# Side-chain swaps in an antibody Fv against a phage ABA sandwich domain

The target is a phage ABA sandwich domain-containing protein from Pseudomonadota.

Target sequence: MDDRELLELAAKAAGIVVQWKEDGRSFQVVRGLPFTWNPLTDDGDALRLAAGLCLNVLSSEACVVVEDEKGVECIEYFYGPEDYTSGWRRAIVRAAAAIGRAM

Starting Fv, numbered sequentially along each chain: VH: QVQLQQSGPRLVRPSQTLSLTCAISGDSSRIKVNVWSWIRQSPSRGLEWLGRTFSDSSIPNKYAVSVESRITVNPDTSRNQFTLQLNSVTPEDTALYYCARRNPSYSYGNVLAYWGQGTLVTVSS VL: QSALTQPASVSGSPGQSITISCTGTSSDVGAYDYVHWYQQHPDKAPKVLLYEVDKRPSGVSSRFSGSKSGNTASLTISGLQAEDQADYHCQSSARGASSVFGGGTKLTVL

A model of the two together, with the target as the first chain:
């Protein structure tokens, strides 16, 4: 599943209509104003996505597991400390996308 | 090359505890956390997933609903092994038991890439 | 939790193509691209044949292919050979971080 499909499904889960600029950036419009929205690359967007979906994040030095109350489980493995935040974001987005796909 | 070696008793009486051990050798993976599963196989039920555990005890175990009240899986990292305990067994627990390991190269799904040789456990009086 | 539905048996002649279905629900096969296939010869442990619907591990013949539509995954074996005679199992991730298997399909090569 490519990143655009992940973002669209995650947005669906969150009740967000994601829009795309010609250069490939993704955003949402809130009260007429555009805001960049990409939980794969932005920590705040990922945190708000996880919180809004009540996702559980379980992390260790070697992996992160993101799950919901209904049985979604996404695992990202780390190959070093530099992967922690990107791994967290990707696991959150994959979990949200799984929820959106089921909707 | 990863190898999983199983050991444990082949005959268990009803109401007793079935205890099986799975040991790993030959692991060349750079990932330090492994995900282990226990599966059993019978002619009437086919393959049944029983549970999974992480070698890193920071992540809680998960078990199949059908056995969750009776099952415990414990890692023993000092010996590179895991022990399955299934309490209060009945003849319906007679099966070929496998341990299996998730492939650490895949970040998605529960792919059981490495399997033990299987241990046939009979529960009877 | 219910097993995934597979046909109990399938047969084919050498050189033919056959397809084995694996049907679940929107909570397992339909929810995730985490459907895997295992080949099991008599008295042997299962071996990964396909993972994540259609991906082949190194060393698995391109005669094995997979697909998924809705709640049904399919394994197709083309150019059937005598060595393909085995049991075939599907597996899906399921709710509660669990995993579920199909009932298994015995393939007979005539």
């Amino acid at each position: 599943m490519d990143d655009r499909e992940l973002l669209e499904l995650a947005a669906k889960a969150a009740g967000i209509v994601v829009q795309w600029k010609e250069d490939g950036r993704s955003f949402q419009v809130v009260r007429g104003l555009p805001f960049t929205w990409n939980p794969l690359t932005d920590d705040g967007d990922a945190l708000r996505l996880a919180a809004g979906l009540c996702l559980n994040v379980l992390s260790s030095e070697a992996c992160v597991v993101v799950e919901d109350e209904k049985g979604v489980e996404c695992i990202e493995y780390f190959y070093g400390p530099e992967d922690y935040t990107s791994g967290w974001r990707r696991a959150i987005v994959r979990a949200a996308a799984a929820i959106g796909r089921a909707m | 090359q990863v190898q999983l070696q199983q050991s444990g008793p082949r005959l268990v009486r009803p109401s007793q505890t079935l205890s099986l051990t799975c040991a790993i050798s030959g692991d060349s993976s750079r990932i330090k956390v492994n995900v282990w599963s226990w599966i059993r196989q019978s002619p009437s039920r086919g393959l049944e997933w029983l549970g999974r555990t992480f070698s890193d005890s920071s992540i809680p175990n998960k078990y199949a609903v059908s056995v969750e009240s009776r099952i415990t899986v414990n890692p023993d990292t000092s010996r590179n092994q895991f022990t399955l305990q299934l309490n209060s067994v009945t003849p319906e627990d007679t099966a070929l038991y496998y341990c299996a390991r998730r492939n650490p190269s895949y970040s998605y799904g529960n792919v059981l890439a490495y399997w033990g040789q299987g241990t046939l456990v009979t529960v009877s009086s | 939790q219910s097993a995934l539905t597979q046909p109990a048996s399938v047969s084919g002649s050498p050189g033919q193509s056959i397809t084995i279905s694996c049907t679940g629900t929107s909570s397992d096969v339909g929810a995730y691209d985490y459907v895997h296939w295992y080949q099991q010869h008599p008295d042997k442990a299962p071996k990964v044949l396909l993972y994540e619907v259609d991906k082949r591990p190194s060393g698995v013949s391109s005669r094995f292919s997979g697909s998924k539509s809705g709640n049904t995954a399919s394994l197709t074996i083309s150019g059937l050979q005598a060595e393909d005679q085995a049991d075939y199992h599907c597996q899906s991730s399921a709710r509660g971080a669990s995993s579920v298997f199909g009932g298994g399909t015995k393939l007979t090569v005539l």

Every structure and outcome here is a computed prediction, untested by experiment.

## 1. Heavy-chain I59A

With heavy-chain I59A, predicted affinity falls far below that of the starting Fv, our initial working design. Ile59, in CDR-H2, rests against Leu58 and Val65 on the target's strands. Alanine is probably too short to cover this hydrophobic patch, and the candidate has no reliable bound position.

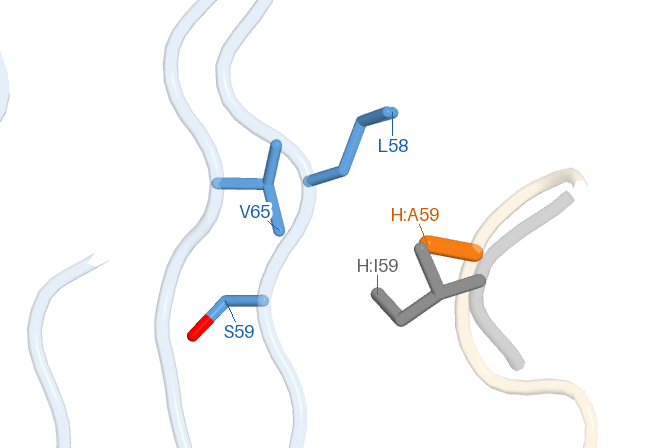
Heavy-chain I59A beside target Leu58 and Val65, with the old side chain gray, the new one orange and target residues blue. Throughout, dashed lines are the polar contacts of just the one model drawn; a bond that most other predictions lack is treated as absent in the text.

## 2. Heavy-chain R102N + S107D

Given heavy-chain R102N + S107D, binding is expected to stay about the same. In CDR-H3, Arg102 lies against target Ile75, whereas Asn102 hydrogen-bonds to target Tyr77. Ser107 only grazes the target, and Asp107 makes no lasting contact. Heavy-chain Asp56 also loses its hydrogen bond to target Ser60. Gains and losses may cancel, and neither swap is kept.

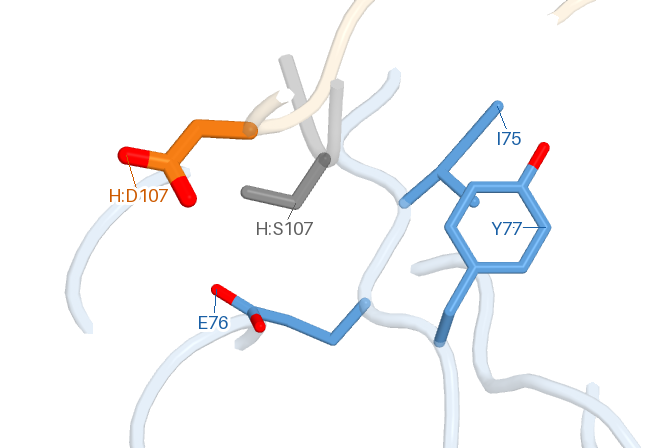
Heavy-chain S107D near target Ile75, Glu76 and Tyr77.

## 3. Heavy-chain V33I

Heavy-chain V33I yields a candidate predicted to grip less firmly than the working design. Val33, in CDR-H1, fits against target Ala62 and Cys63. The new complex is uncertain, but this spot may lack room for another carbon. Valine stays.

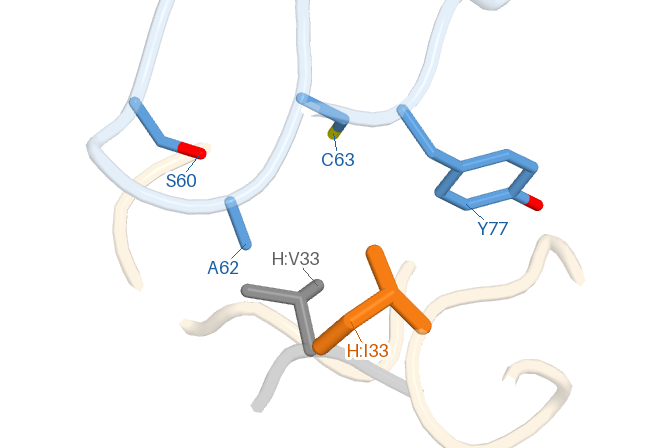
Heavy-chain V33I with target Ser60, Ala62, Cys63 and Tyr77.

## 4. Heavy-chain R52Y

Carrying heavy-chain R52Y, the Fv is predicted to bind less readily. Arg52, in CDR-H2, forms a salt bridge with target Glu73. Neutral tyrosine cannot replace that charge pairing, which likely explains the drop. No clear binding geometry emerges, and the swap is set aside.

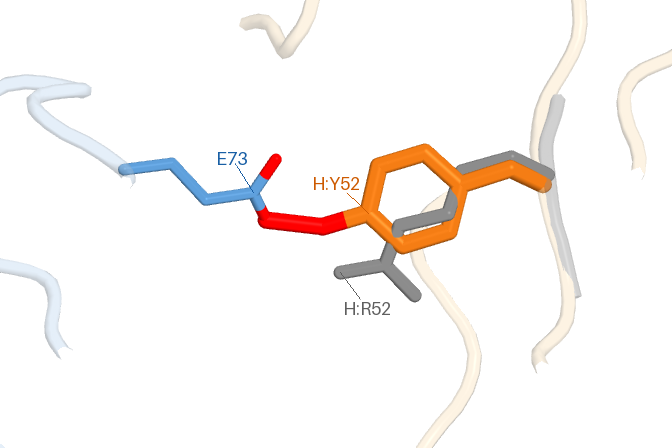
Heavy-chain R52Y beside target Glu73.

## 5. Light-chain G96L + A97H

With light-chain G96L + A97H, computed affinity roughly matches the working design's. In CDR-L3, position 96 skims target Lys70 and Gly71 either way. Ala97 touches target Glu73, while His97 meets target Gly71 and hydrogen-bonds to Glu67 and the Asp68 backbone. Heavy-chain Ile59 meanwhile loses contact with target Val65, perhaps offsetting those bonds. The pair is not adopted.

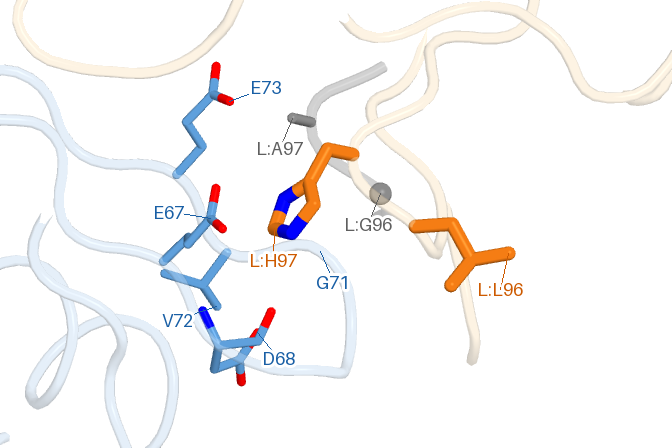
Light-chain G96L + A97H with target Glu67, Asp68, Gly71 and Glu73.

## 6. Heavy-chain F54M + light-chain Y32Q

Heavy-chain F54M + light-chain Y32Q is expected to diminish binding. Heavy-chain Phe54 covers target Cys63, Val65 and Ile75, and light-chain Tyr32 sits against target Val72 and Ala98. Trading rings for flexible side chains plausibly loosens this packing, though the candidate cannot be placed reliably and neither swap can be blamed alone. Both rings stay.

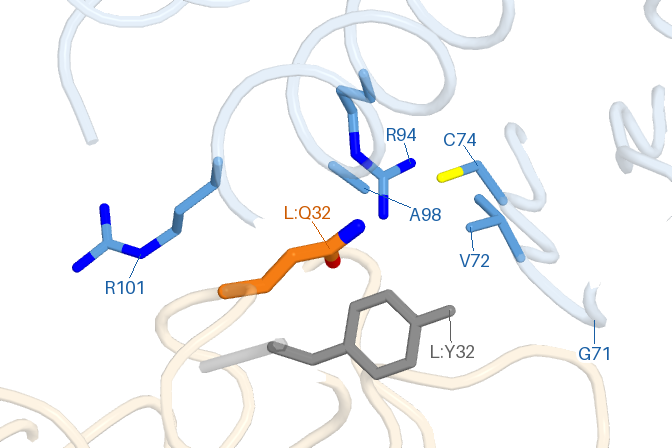
Light-chain Y32Q near target Gly71, Val72 and Ala98.

## 7. Heavy-chain D56Y

Heavy-chain D56Y gives a weaker predicted grip. Asp56, in CDR-H2, hydrogen-bonds to target Ser60, while tyrosine's placement is unresolved. Candidate 2 loses that bond at no net cost, so the ring's bulk or the missing charge may matter more. Aspartate remains.

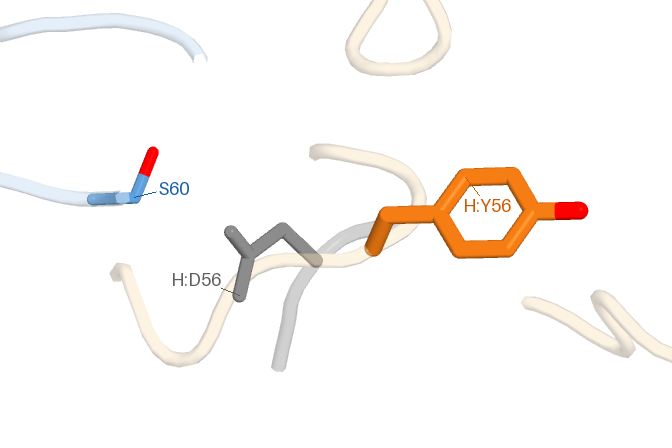
Heavy-chain D56Y beside target Ser60.

## 8. Light-chain A97D

After light-chain A97D, the Fv is modelled to bind less readily, and the swap is dropped. The new contacts are uncertain, but Ala97 lies against target Glu73, which would likely repel another carboxylate. The tolerance of histidine in candidate 5 also points to charge more than size.

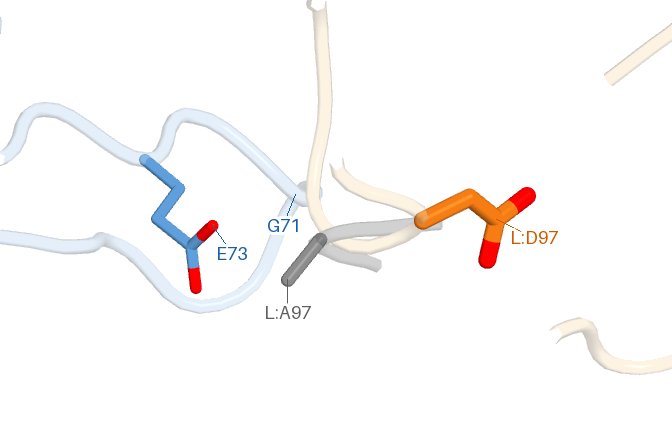
Light-chain A97D with target Gly71 and Glu73.

## 9. Light-chain D33N

With light-chain D33N, predicted affinity decreases. Asp33, in CDR-L1, makes a salt bridge with Arg101 on a target helix. Asparagine has a similar shape, so the lost charge is the likely cause, although no dependable complex confirms it. The working design is unchanged.

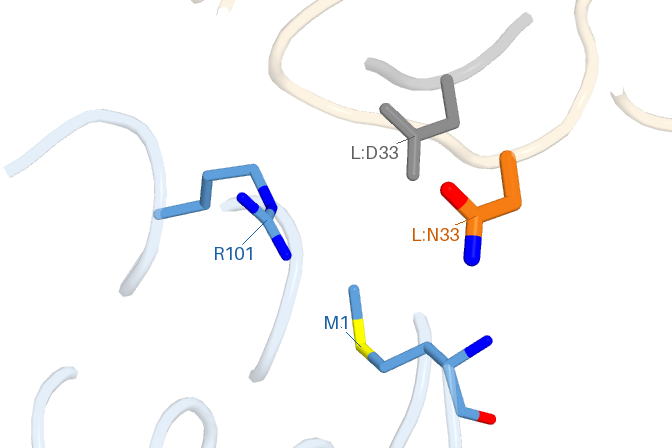
Light-chain D33N with target Met1 and Arg101.

## 10. Heavy-chain R52S + light-chain R95A

Given heavy-chain R52S + light-chain R95A, expected binding is greatly diminished. The swaps remove the heavy-chain salt bridge to target Glu73 and light-chain Arg95's packing against target Lys70, leaving no convincing bound arrangement. Their effects cannot be separated, and both are discarded.

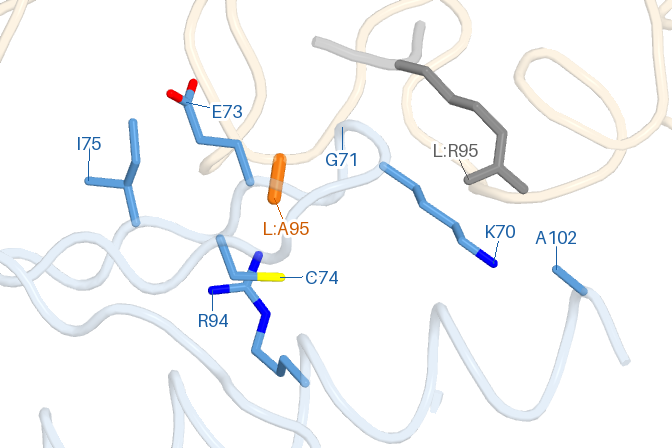
Light-chain R95A, laid onto the earlier design's pose, with target Lys70 and Gly71.

## 11. Heavy-chain R52G

Heavy-chain R52G yields a far weaker predicted hold. Glycine offers target Glu73 no side chain and may also loosen the antibody backbone. The Fv's placement becomes doubtful, and arginine stays.

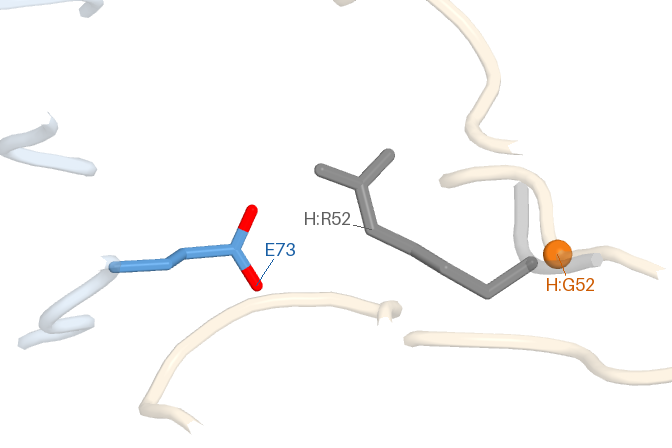
Heavy-chain R52G, laid onto the earlier design's pose, beside target Glu73.

## 12. Heavy-chain R52W

Bearing heavy-chain R52W, the Fv is predicted to bind much less readily. Tryptophan supplies bulk but no charge for target Glu73, and its contacts cannot be assigned. Small and large replacements alike fall short, suggesting that this site needs arginine's charge and reach. It is retained.

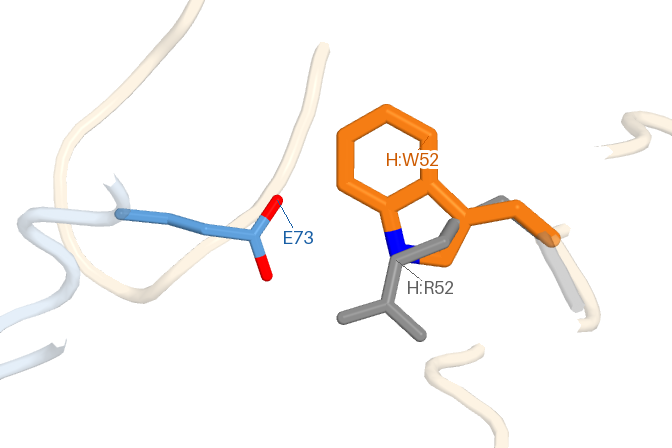
Heavy-chain R52W, laid onto the earlier design's pose, beside target Glu73.

## 13. Light-chain Y34Q

With light-chain Y34Q, predicted affinity increases, making this the working design. Tyr34, in CDR-L1, hydrogen-bonds to target Arg94, whereas Gln34 merely brushes target Glu73. These contacts do not explain the gain, though tyrosine may fit awkwardly despite its bond.

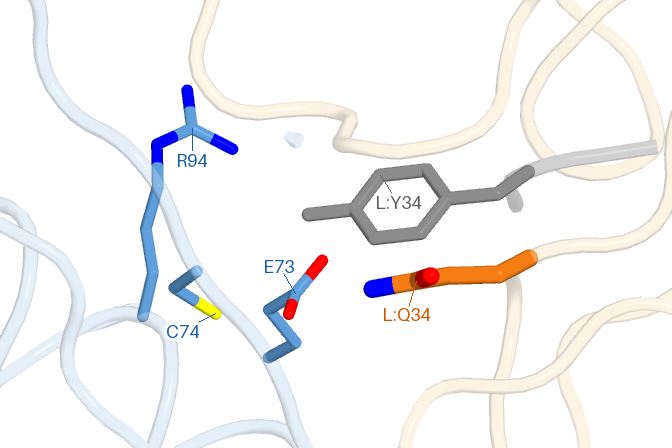
Light-chain Y34Q with target Glu73, Cys74 and Arg94.

## 14. Heavy-chain I31V

Heavy-chain I31V is expected to improve binding and is carried forward. Both side chains lean from CDR-H1 onto target Tyr77 and Tyr79, and heavy-chain Asp56 loses its bond to target Ser60. The smaller valine may settle more comfortably against the rings, but the contacts give no clear reason.

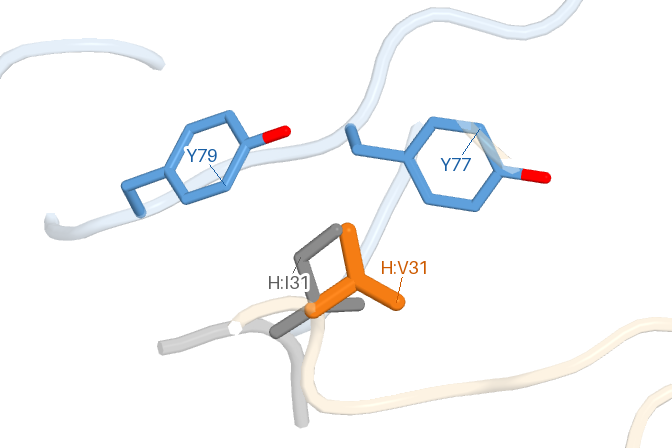
Heavy-chain I31V against target Tyr77 and Tyr79.

## 15. Heavy-chain S105E + light-chain Q34F

Heavy-chain S105E + light-chain Q34F yields a firmer predicted grip, and both join the working design. Heavy-chain position 105, in CDR-H3, has no stable target contact before or after. Light-chain Gln34 by now has none either, but Phe34 nestles against target Gly71, Val72 and Ala98, a nonpolar surface suited to its ring.

Nearby, light-chain Tyr32 trades target Ala98 for Asp68, heavy-chain Tyr108 picks up Ala98, and heavy-chain Gly109 gains a backbone hydrogen bond with target Glu73. Phenylalanine looks the likelier contributor, but this candidate does not isolate it.

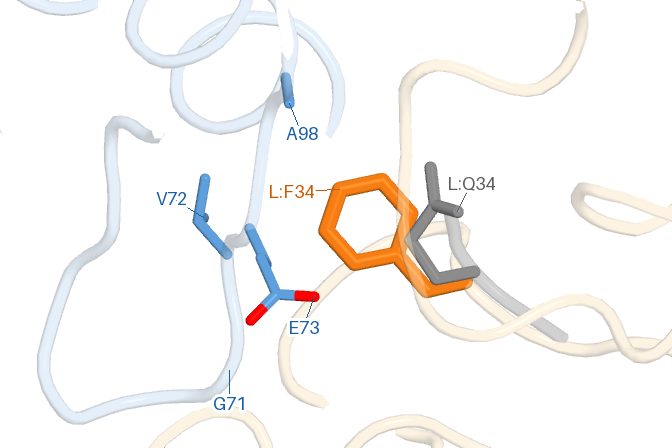
Light-chain Q34F, with the old binder laid onto the new pose, near target Gly71, Val72 and Ala98.

## 16. Light-chain S98R

After light-chain S98R, the Fv is predicted to bind more readily, so the swap is kept. Neither residue at this CDR-L3 position steadily touches the target. Elsewhere, heavy-chain Lys32 gains contact with target Tyr79, and heavy-chain Ser58 hydrogen-bonds to target Ser60. The benefit may be indirect, through loop shape or attraction to the acidic target.

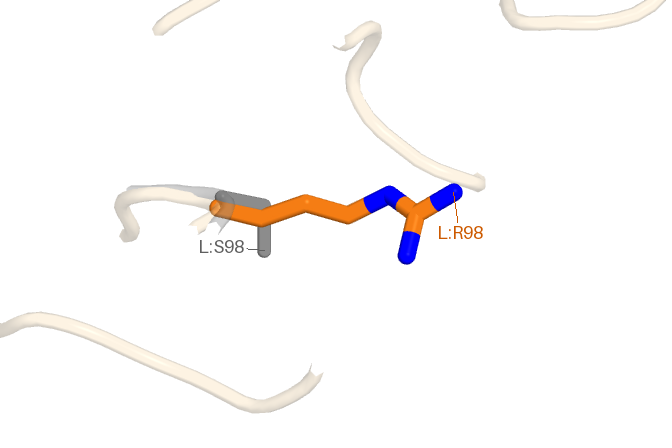
Light-chain S98R, with no target residue close enough to draw.

## 17. Light-chain F34Q

With light-chain F34Q, computed affinity drops, and phenylalanine stays. Its packing against target Val72 and Ala98 gives way to glancing contacts with Gly71, Val72 and Glu73, while light-chain Tyr32 regains Ala98. This isolates a benefit from Phe34. Since glutamine beats tyrosine in an earlier background, the site may welcome a ring but not its hydroxyl.

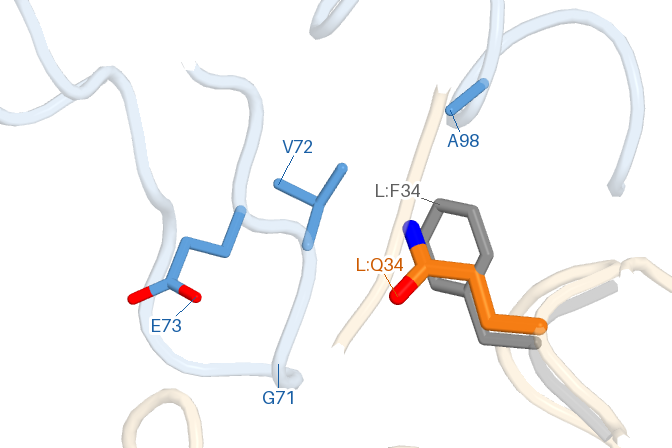
Light-chain F34Q with target Gly71, Val72, Glu73 and Ala98.

## The resulting design

Candidate 16 is the best overall, with predicted binding far better than the start's. It carries heavy-chain I31V + S105E and light-chain Y34F + S98R.

Final sequence: VH: QVQLQQSGPRLVRPSQTLSLTCAISGDSSRVKVNVWSWIRQSPSRGLEWLGRTFSDSSIPNKYAVSVESRITVNPDTSRNQFTLQLNSVTPEDTALYYCARRNPEYSYGNVLAYWGQGTLVTVSS VL: QSALTQPASVSGSPGQSITISCTGTSSDVGAYDFVHWYQQHPDKAPKVLLYEVDKRPSGVSSRFSGSKSGNTASLTISGLQAEDQADYHCQSSARGARSVFGGGTKLTVL

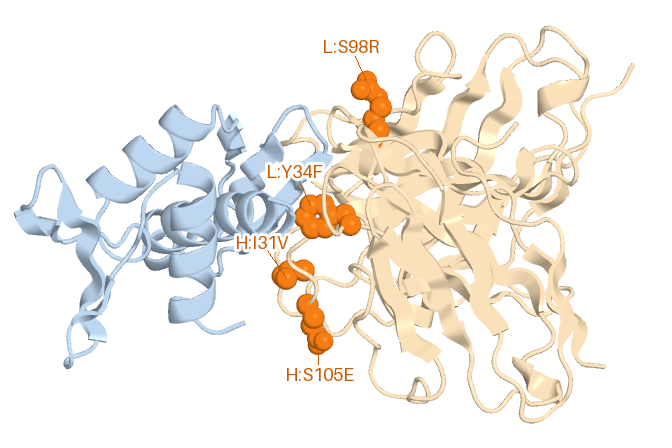
The final complex, with the target pale blue, the Fv pale orange and side chains that differ from the start as orange spheres.

## What this target wants

Along the target's strands, the predictions favor positive charge beside hydrophobic packing. Heavy-chain Arg52 has the strongest support, pairing with target Glu73 alongside heavy-chain Arg102. Heavy-chain Ile59 supplies nonpolar bulk over target Leu58 and Val65, with heavy-chain Phe54 covering the adjoining patch. At heavy-chain positions 31 and 33, near target Tyr77, valine is preferred to isoleucine.

Around target Val72 and Ala98, the favored design presents aromatic rings: light-chain Phe34 and Tyr32, and heavy-chain Tyr108, of which only Phe34 is tested alone. The predictions also favor light-chain Asp33 and Arg98, although neither holds a steady target contact in the final complex.

They argue against replacing heavy-chain Arg52, trimming heavy-chain Ile59 to alanine, putting tyrosine at heavy-chain position 56, or placing an acid at light-chain position 97 beside target Glu73. Matching charge and close nonpolar fit appear to be better guides to predicted binding than extra hydrogen bonds.